Shaping a minibinder for SsrA-binding protein

How does a small helical protein grip a surface where nonpolar side chains lie among charges of both signs? This site on bacterial SsrA-binding protein, formed by strands and neighboring helices, poses that problem: burying nonpolar surface is favorable, but a charge taken out of water needs a new partner.

Target sequence: MSDTPPIIKSITRNRKAYHNYFVDEEYEAGMVLLGTEVKSLREGKIQLNDAYARFVGNELYLINAHISAYSHGTHENHEPERPRKLLLHKRELKRLRNKVDLAGNTLIPLALYFKGSHVKCVIGLCRGKKLFDKREVSRKRDHAREMAREHASVRRK

Starting binder: QSPFARAYQAAFTDDPEAKRQAREFSRRMAEKIARLLQNPDLSESQRSILEWRYQEYLELAQAQ

Here is the predicted structure of the unmutated complex.
Amino acid sequence: MSDTPPIIKSITRNRKAYHNYFVDEEYEAGMVLLGTEVKSLREGKIQLNDAYARFVGNELYLINAHISAYSHGTHENHEPERPRKLLLHKRELKRLRNKVDLAGNTLIPLALYFKGSHVKCVIGLCRGKKLFDKREVSRKRDHAREMAREHASVRRK
Amino acid sequence: QSPFARAYQAAFTDDPEAKRQAREFSRRMAEKIARLLQNPDLSESQRSILEWRYQEYLELAQAQ
């Protein structure tokens, strides 16, 4: 029997991202991982809730992705939130760099999955939603008004 | 916004008609992707993202 279905095994999805952002484009990236990290991912022990991708020089890194320490590690284990290099084609990196630099977009991990023995990460090119941005502006404005009132009160005394 | 992102978000709305439309759209997109996967000239990267998207659309098509 040589006919095998495609082997995509989901590890996790970042559902919060689709609620918080307009996701304009999606890119598949590879990840540079330690052996203990791959083992923990096979157990589904990852959190992406606060994760994002950023450039360091010409390379793209996944930041704040929590991969729990592998429970059966005997000597060397990984730091759960260490930055991890993302692997994309050079032309994709250039495109993402230009989009992030010019438009103020954010790169958000949307999913992790196994493709065979390799881990893949879907990176979303995202923008904040207007309602979310509106709430942040209102909060900052209210805070500024409160501080101004406190300073005025102190000066009167 | 990408077609997948729109379908994904519609799957979590409280509107039954929007959910039904998202399920039907997702079914049609999965069928389209299945045809695209027949192209032997796809790069490994192109094939991998399409295979992932195919499974995600199938899941959305079955969402309740």
């Amino acid at each position: 029997m040589s006919d095998t279905p495609p082997i995509i095994k989901s590890i996790t999805r970042n559902r919060k991202a689709y609620h918080n952002y307009f996701v304009d484009e999606e890119y598949e990236a590879g990840m540079v991982l330690l052996g203990t990290e791959v083992k923990s991912l096979r157990e589904g022990k990852i959190q992406l809730n606060d994760a994002y991708a950023r450039f360091v020089g010409n390379e793209l890194y996944l930041i704040n992705a929590h991969i729990s320490a592998y429970s059966h590690g005997t000597h060397e284990n990984h730091e759960p939130e260490r930055p991890r290099k993302l692997l994309l084609h050079k032309r994709e990196l250039k495109r993402l760099r230009n989009k992030v630099d010019l438009a103020g977009n954010t790169l958000i991990p949307l999913a992790l999955y196994f493709k065979g023995s390799h881990v893949k990460c879907v990176i979303g090119l995202c923008r904040g939603k207007k309602l979310f941005d509106k709430r942040e502006v209102s909060r900052k404005r209210d805070h500024a008004r409160e501080m101004a009132r406190e300073h005025a009160s102190v000066r009167r005394k | 916004q990408s077609p997948f992102a729109r379908a994904y978000q519609a799957a979590f709305t409280d509107d039954p008609e929007a959910k039904r439309q998202a399920r039907e759209f997702s079914r049609r997109m999965a069928e389209k992707i299945a045809r695209l996967l027949q192209n032997p000239d796809l790069s490994e990267s192109q094939r991998s993202i399409l295979e992932w998207r195919y499974q995600e659309y199938l899941e959305l098509a079955q969402a309740q």

All structures and binding outcomes here come from computation, not measurement. Mutations always refer to the binder, which meets the target through its N-terminus and helices 1 and 3. Each trial modifies the running best, initially the starting binder.

Trial 1. I49Y/W52V changes helix 3, where I49 rests against target E28 and V122, and W52 against target A111, Y113 and V122. Predicted binding is greatly reduced. No reliable binding geometry emerges, so any reason is an inference: valine may leave much of the tryptophan's patch uncovered, or tyrosine may crowd its neighbors.

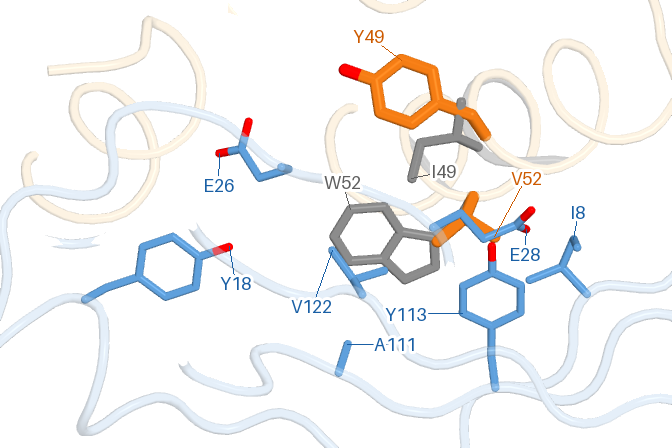
I49Y/W52V overlaid on the earlier pose near target E28, A111, Y113 and V122, with old side chains gray, new ones orange and target residues blue. These views use one predicted model apiece and draw its polar contacts as dashes; a bond that most other predictions lack is treated as absent in the text.

Trial 2. Q1V/F12E replaces Q1, which lies against target F22 and hydrogen-bonds to the target's V23 backbone, and F12 of helix 1, which grazes target R15. Against the running best, modelled binding is judged far worse. The complex is poorly defined. Valine lacks a polar side chain and glutamate lacks an aromatic ring, and either loss could matter.

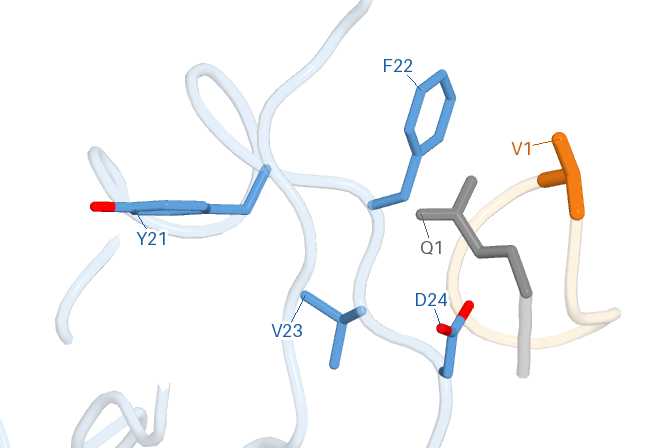
Q1V overlaid on the earlier pose beside target F22 and V23.

Trial 3. F12K/I49Y alters the light contact with target R15 and the packing against target E28 and V122. Calculations indicate that the pair disfavors complex formation. The binder's placement is uncertain. Lysine may repel target R15, or tyrosine may fit poorly at position 49.

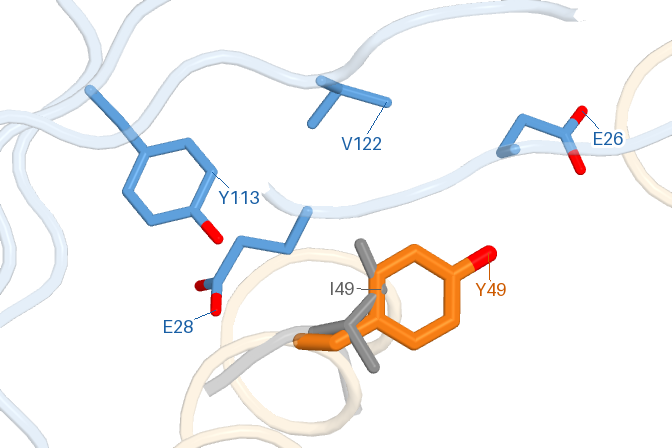
I49Y overlaid on the earlier pose near target E26, E28 and V122.

Trial 4. A5Y/Q9R changes two helix 1 residues that lean on target Y18, with Q9 also hydrogen-bonding to its backbone. With both in place, predicted binding is weaker than for the running best. New contacts cannot be assigned, but a tyrosine ring may be too large for the space that alanine occupies.

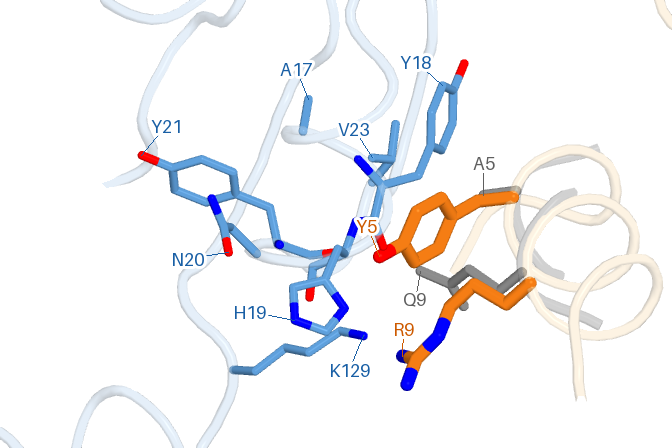
A5Y/Q9R overlaid on the earlier pose near target Y18, Y21 and K129.

Trial 5. S45A/S48I removes two helix 3 hydroxyls: S45 brushes target E28 and H89, and S48 hydrogen-bonds to that same glutamate. This binder is expected to underperform the running best by a wide margin. It finds no dependable position, perhaps because isoleucine puts nonpolar bulk beside a carboxylate.

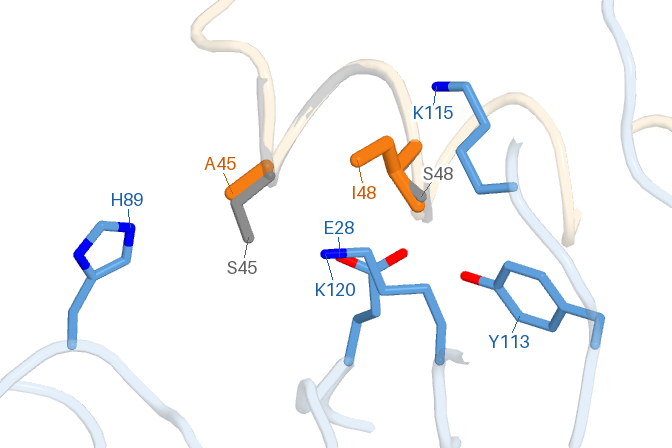
S45A/S48I overlaid on the earlier pose near target E28, H89 and K115.

Trial 6. S48T/I49W enlarges the serine bonded to target E28 and the isoleucine touching target E28 and V122. Computed binding falls sharply. The geometry is unresolved. Threonine keeps a hydroxyl, so crowding by its methyl group or by the tryptophan is a plausible cause.

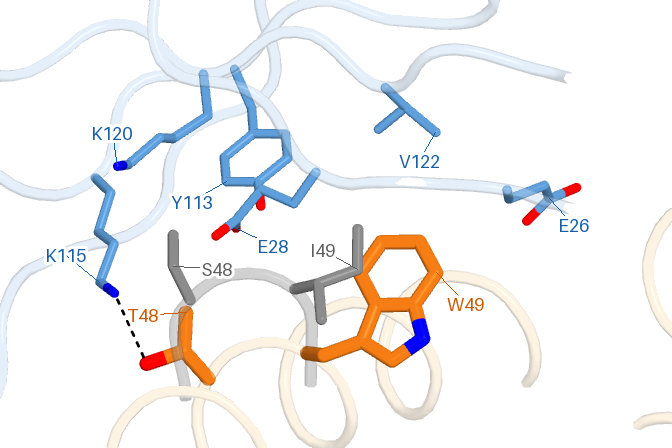
S48T/I49W with target E28, Y113, K115 and V122.

Trial 7. Y8W/W52Y exchanges aromatic rings. Y8 lies against target R15 and Y18 and hydrogen-bonds to the arginine, while W52 covers target A111, Y113 and V122. The variant's predicted binding is judged much worse. No trustworthy arrangement appears, suggesting that at least one position needs a particular ring shape.

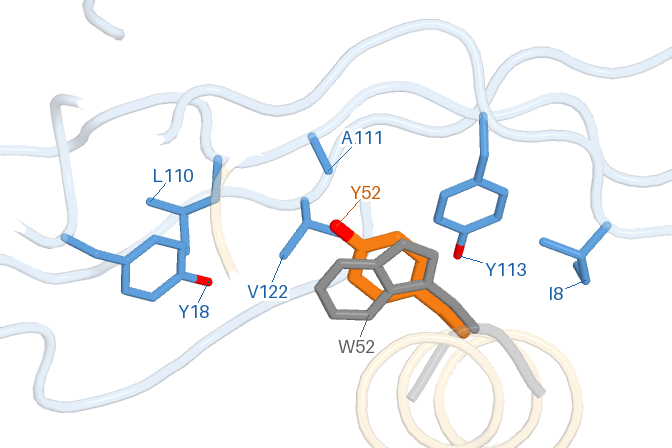
W52Y overlaid on the earlier pose near target A111, Y113 and V122.

Trial 8. Q1E/S48G changes the glutamine at target F22 and V23 and the serine bonded to target E28. Calculations indicate that the pair strongly favors complex formation, and it is carried forward as the running best. E1 only skims target F22, V23 and D24, while the G48 backbone hydrogen-bonds to target K115. W52 gains contact with target E26, although F4 and Q9 lose their packing against target Y18. Glycine may let helix 3 settle closer, but neither mutation is tested alone.

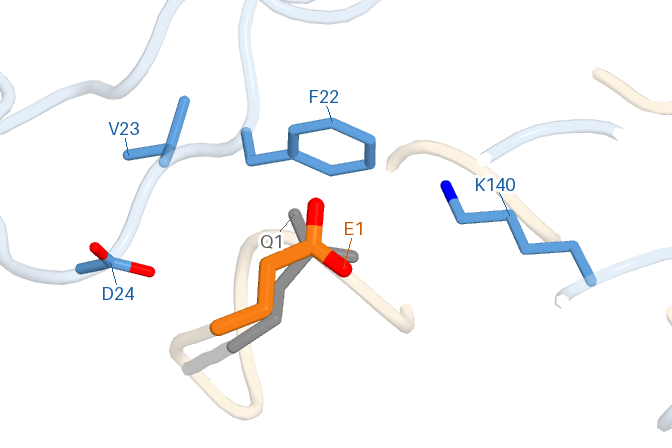
Q1E near target F22, V23 and D24, with the old binder overlaid on the new pose.

Trial 9. F12Y/E44D alters F12, now resting on target R15, and E44 of helix 3, which has no persistent partner. Modelled binding is weaker than for the running best. Y12 makes no lasting contact, and D44 just reaches target H89. Binder F4 regains target Y18, and binder R6 meets target H143 and forms a salt bridge with target E150. However, G48 loses its bond to target K115, which may outweigh those gains.

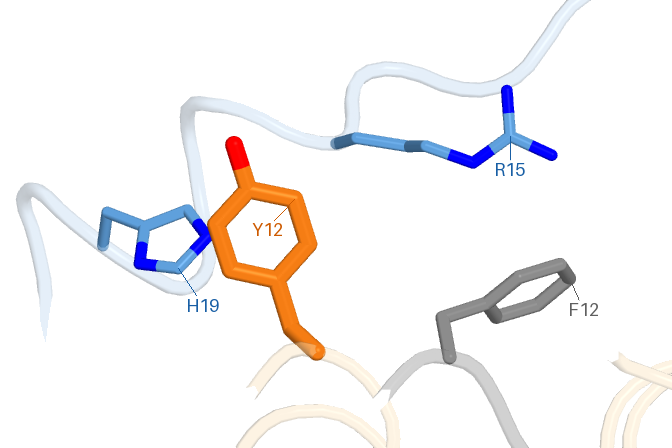
F12Y with target R15 and H19.

Trial 10. In helix 3, Y54F/E56D trims Y54, which touches target P5, and E56, which forms a salt bridge with target R13. This binder is predicted to fall far short of the running best. Its docking is uncertain. Aspartate may be too short to reach the arginine, or the tyrosine hydroxyl may matter.

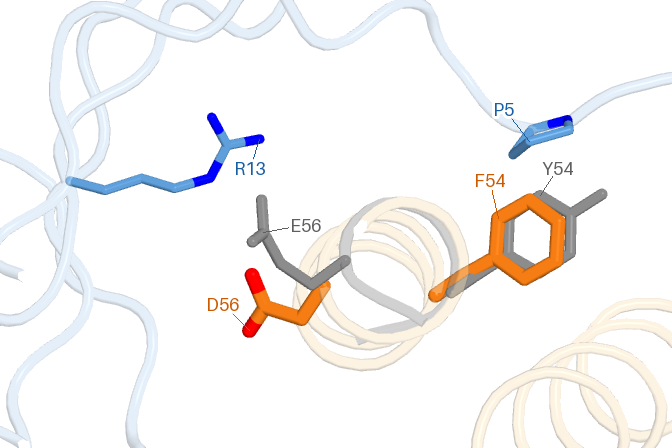
Y54F/E56D overlaid on the earlier pose near target P5 and R13.

Trial 11. Y8D/E59I replaces the ring lying against target R15 and Y18, and a helix 3 glutamate now at the fringe of target R13. Expected binding is greatly reduced. No clear complex forms in the model. Aspartate could complement the arginine's charge, but it probably cannot replace the ring's broad surface.

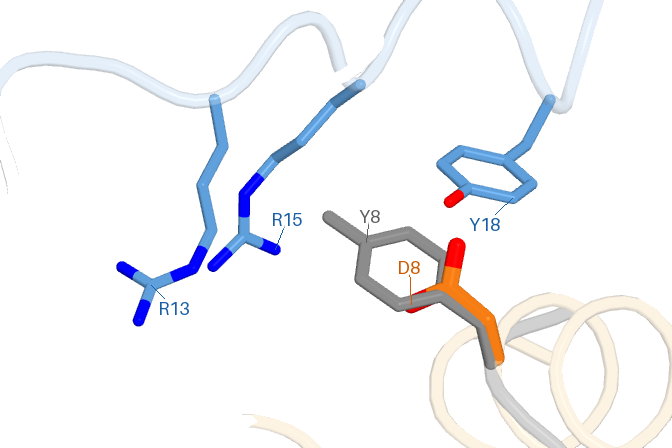
Y8D overlaid on the earlier pose near target R13, R15 and Y18.

Trial 12. S45V/Y54F takes hydroxyls from S45, now hydrogen-bonded to target E92, and Y54, beside target P5. Computed binding is judged far worse than for the running best. The contacts cannot be read reliably. Valine cannot keep the serine's bond, but Y54F also appears in trial 10, so either could be responsible.

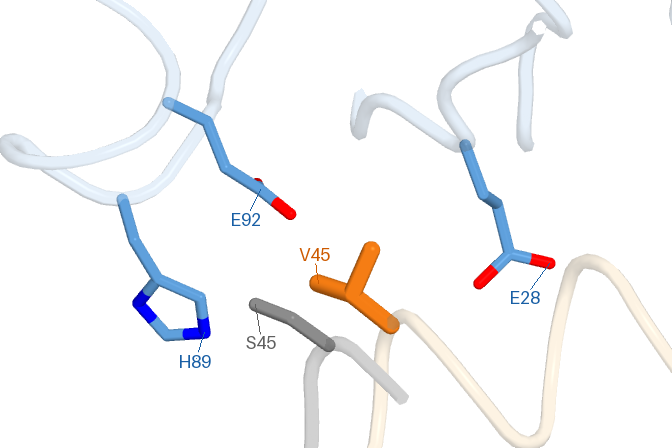
S45V with target E28, H89 and E92.

Trial 13. S45H/W52H replaces the partner of target E92 and the tryptophan spanning target E26, A111, Y113 and V122. Calculations indicate that this strongly disfavors complex formation. The binder has no settled placement. The smaller, more polar histidine probably covers the tryptophan's patch poorly, and position 45 may not accommodate a ring.

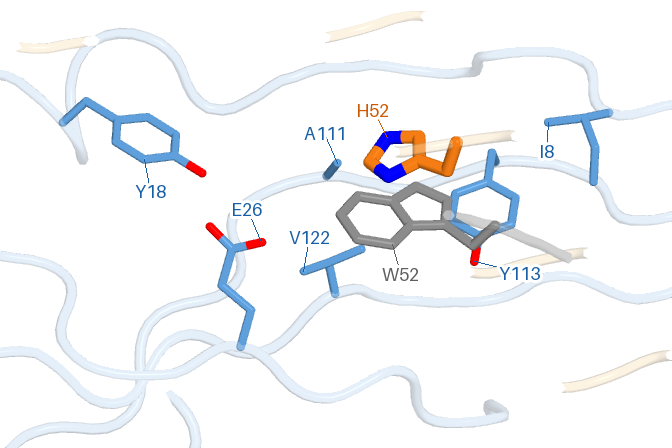
W52H with target E26, A111, Y113 and V122.

Trial 14. Q9R/R53H changes Q9, bonded to the target's Y18 backbone, and R53 of helix 3, salt-bridged to target E26. With both in place, predicted binding is stronger, and this becomes the running best. R9 hydrogen-bonds to the backbones of target Y18 and Y21, despite the like charge of target K129 nearby. H53 rests against target E26 and hydrogen-bonds to it. E1 now contacts target V23 and bonds to its backbone, and F4 returns to target Y18. Arginine's reach may help anchor helix 1, though the credit cannot be divided. The result also casts suspicion on A5Y in trial 4.

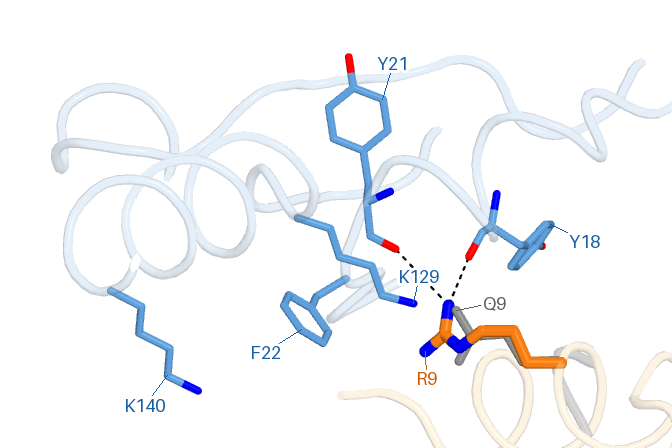
Q9R with target Y18, Y21 and K129.

Trial 15. F12Y/E44D returns in the new background, where F12 has no stable contact and E44 grazes target H89. This binder is predicted to roughly match the running best, and the pair is not kept. Y12 brushes target R15, and D44 brushes target H89. Both positions seem peripheral here, and the contrast with trial 9 suggests that context matters.

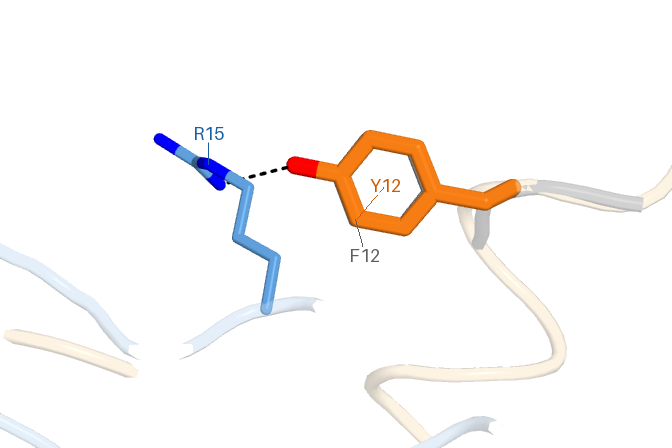
F12Y with target R15.

Trial 16. W52L/E56T changes the tryptophan over target A111, Y113 and V122 and the glutamate paired with target R13. Predicted binding drops steeply. The binder shifts: L52 meets target I8, S10, R13 and Y113, while T56 touches and hydrogen-bonds to target R13. Helix 1 gains packing, but binder S2, Y8 and S45 lose their hydrogen bonds to target E26, R15 and E92, respectively. One or both original side chains probably hold the binder in register.

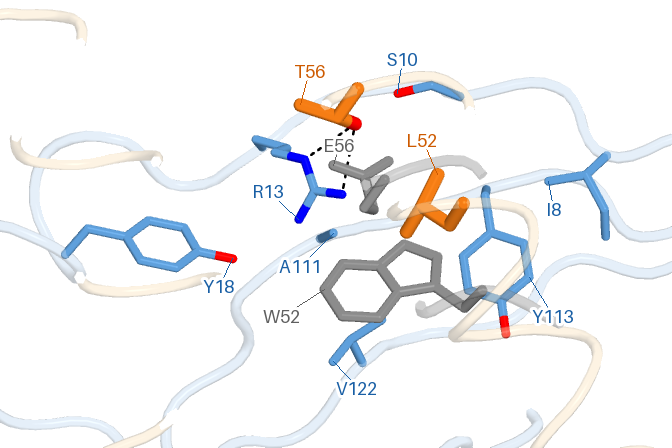
W52L/E56T with target I8, S10, R13 and Y113.

The overall best design carries Q1E/Q9R/S48G/R53H and is predicted to bind far better than the starting binder, with a confidently modelled interface.

Final sequence: ESPFARAYRAAFTDDPEAKRQAREFSRRMAEKIARLLQNPDLSESQRGILEWHYQEYLELAQAQ

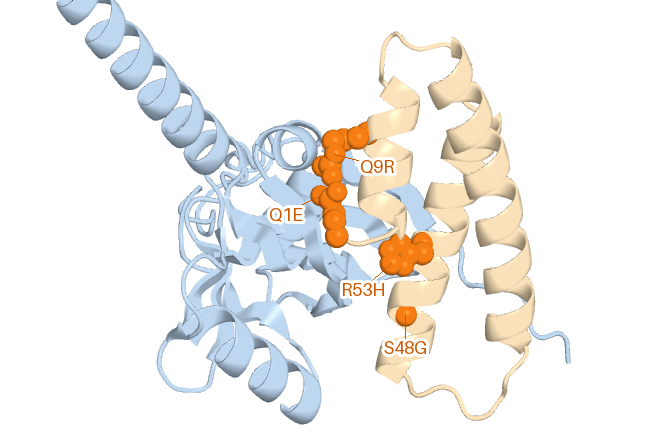
The final complex, with the target pale blue, the binder pale orange and the mutated side chains as orange spheres.

What does this target want? Because mutations come in pairs, preferences at single positions remain inferences. On helix 3, the predictions favor tryptophan at 52 over target A111, Y113 and V122, a compact nonpolar isoleucine at 49, and glycine at 48, whose backbone meets target K115. Around these they favor polar partners: serine at 45 for target H89 and E92, histidine at 53 for target E26, and glutamates at 51 for target K115 and at 56 and 59 for target R13.

Toward the N-terminus, the favored design bonds to the target's V23 backbone through E1 and S2, surrounds target Y18 with F4, a small A5 and Y8, and reaches the target backbone with R9. The predictions argue against added bulk at 5, 48 or 49, a smaller residue at 52 or 56, and replacement of S45, Y8 or Y54.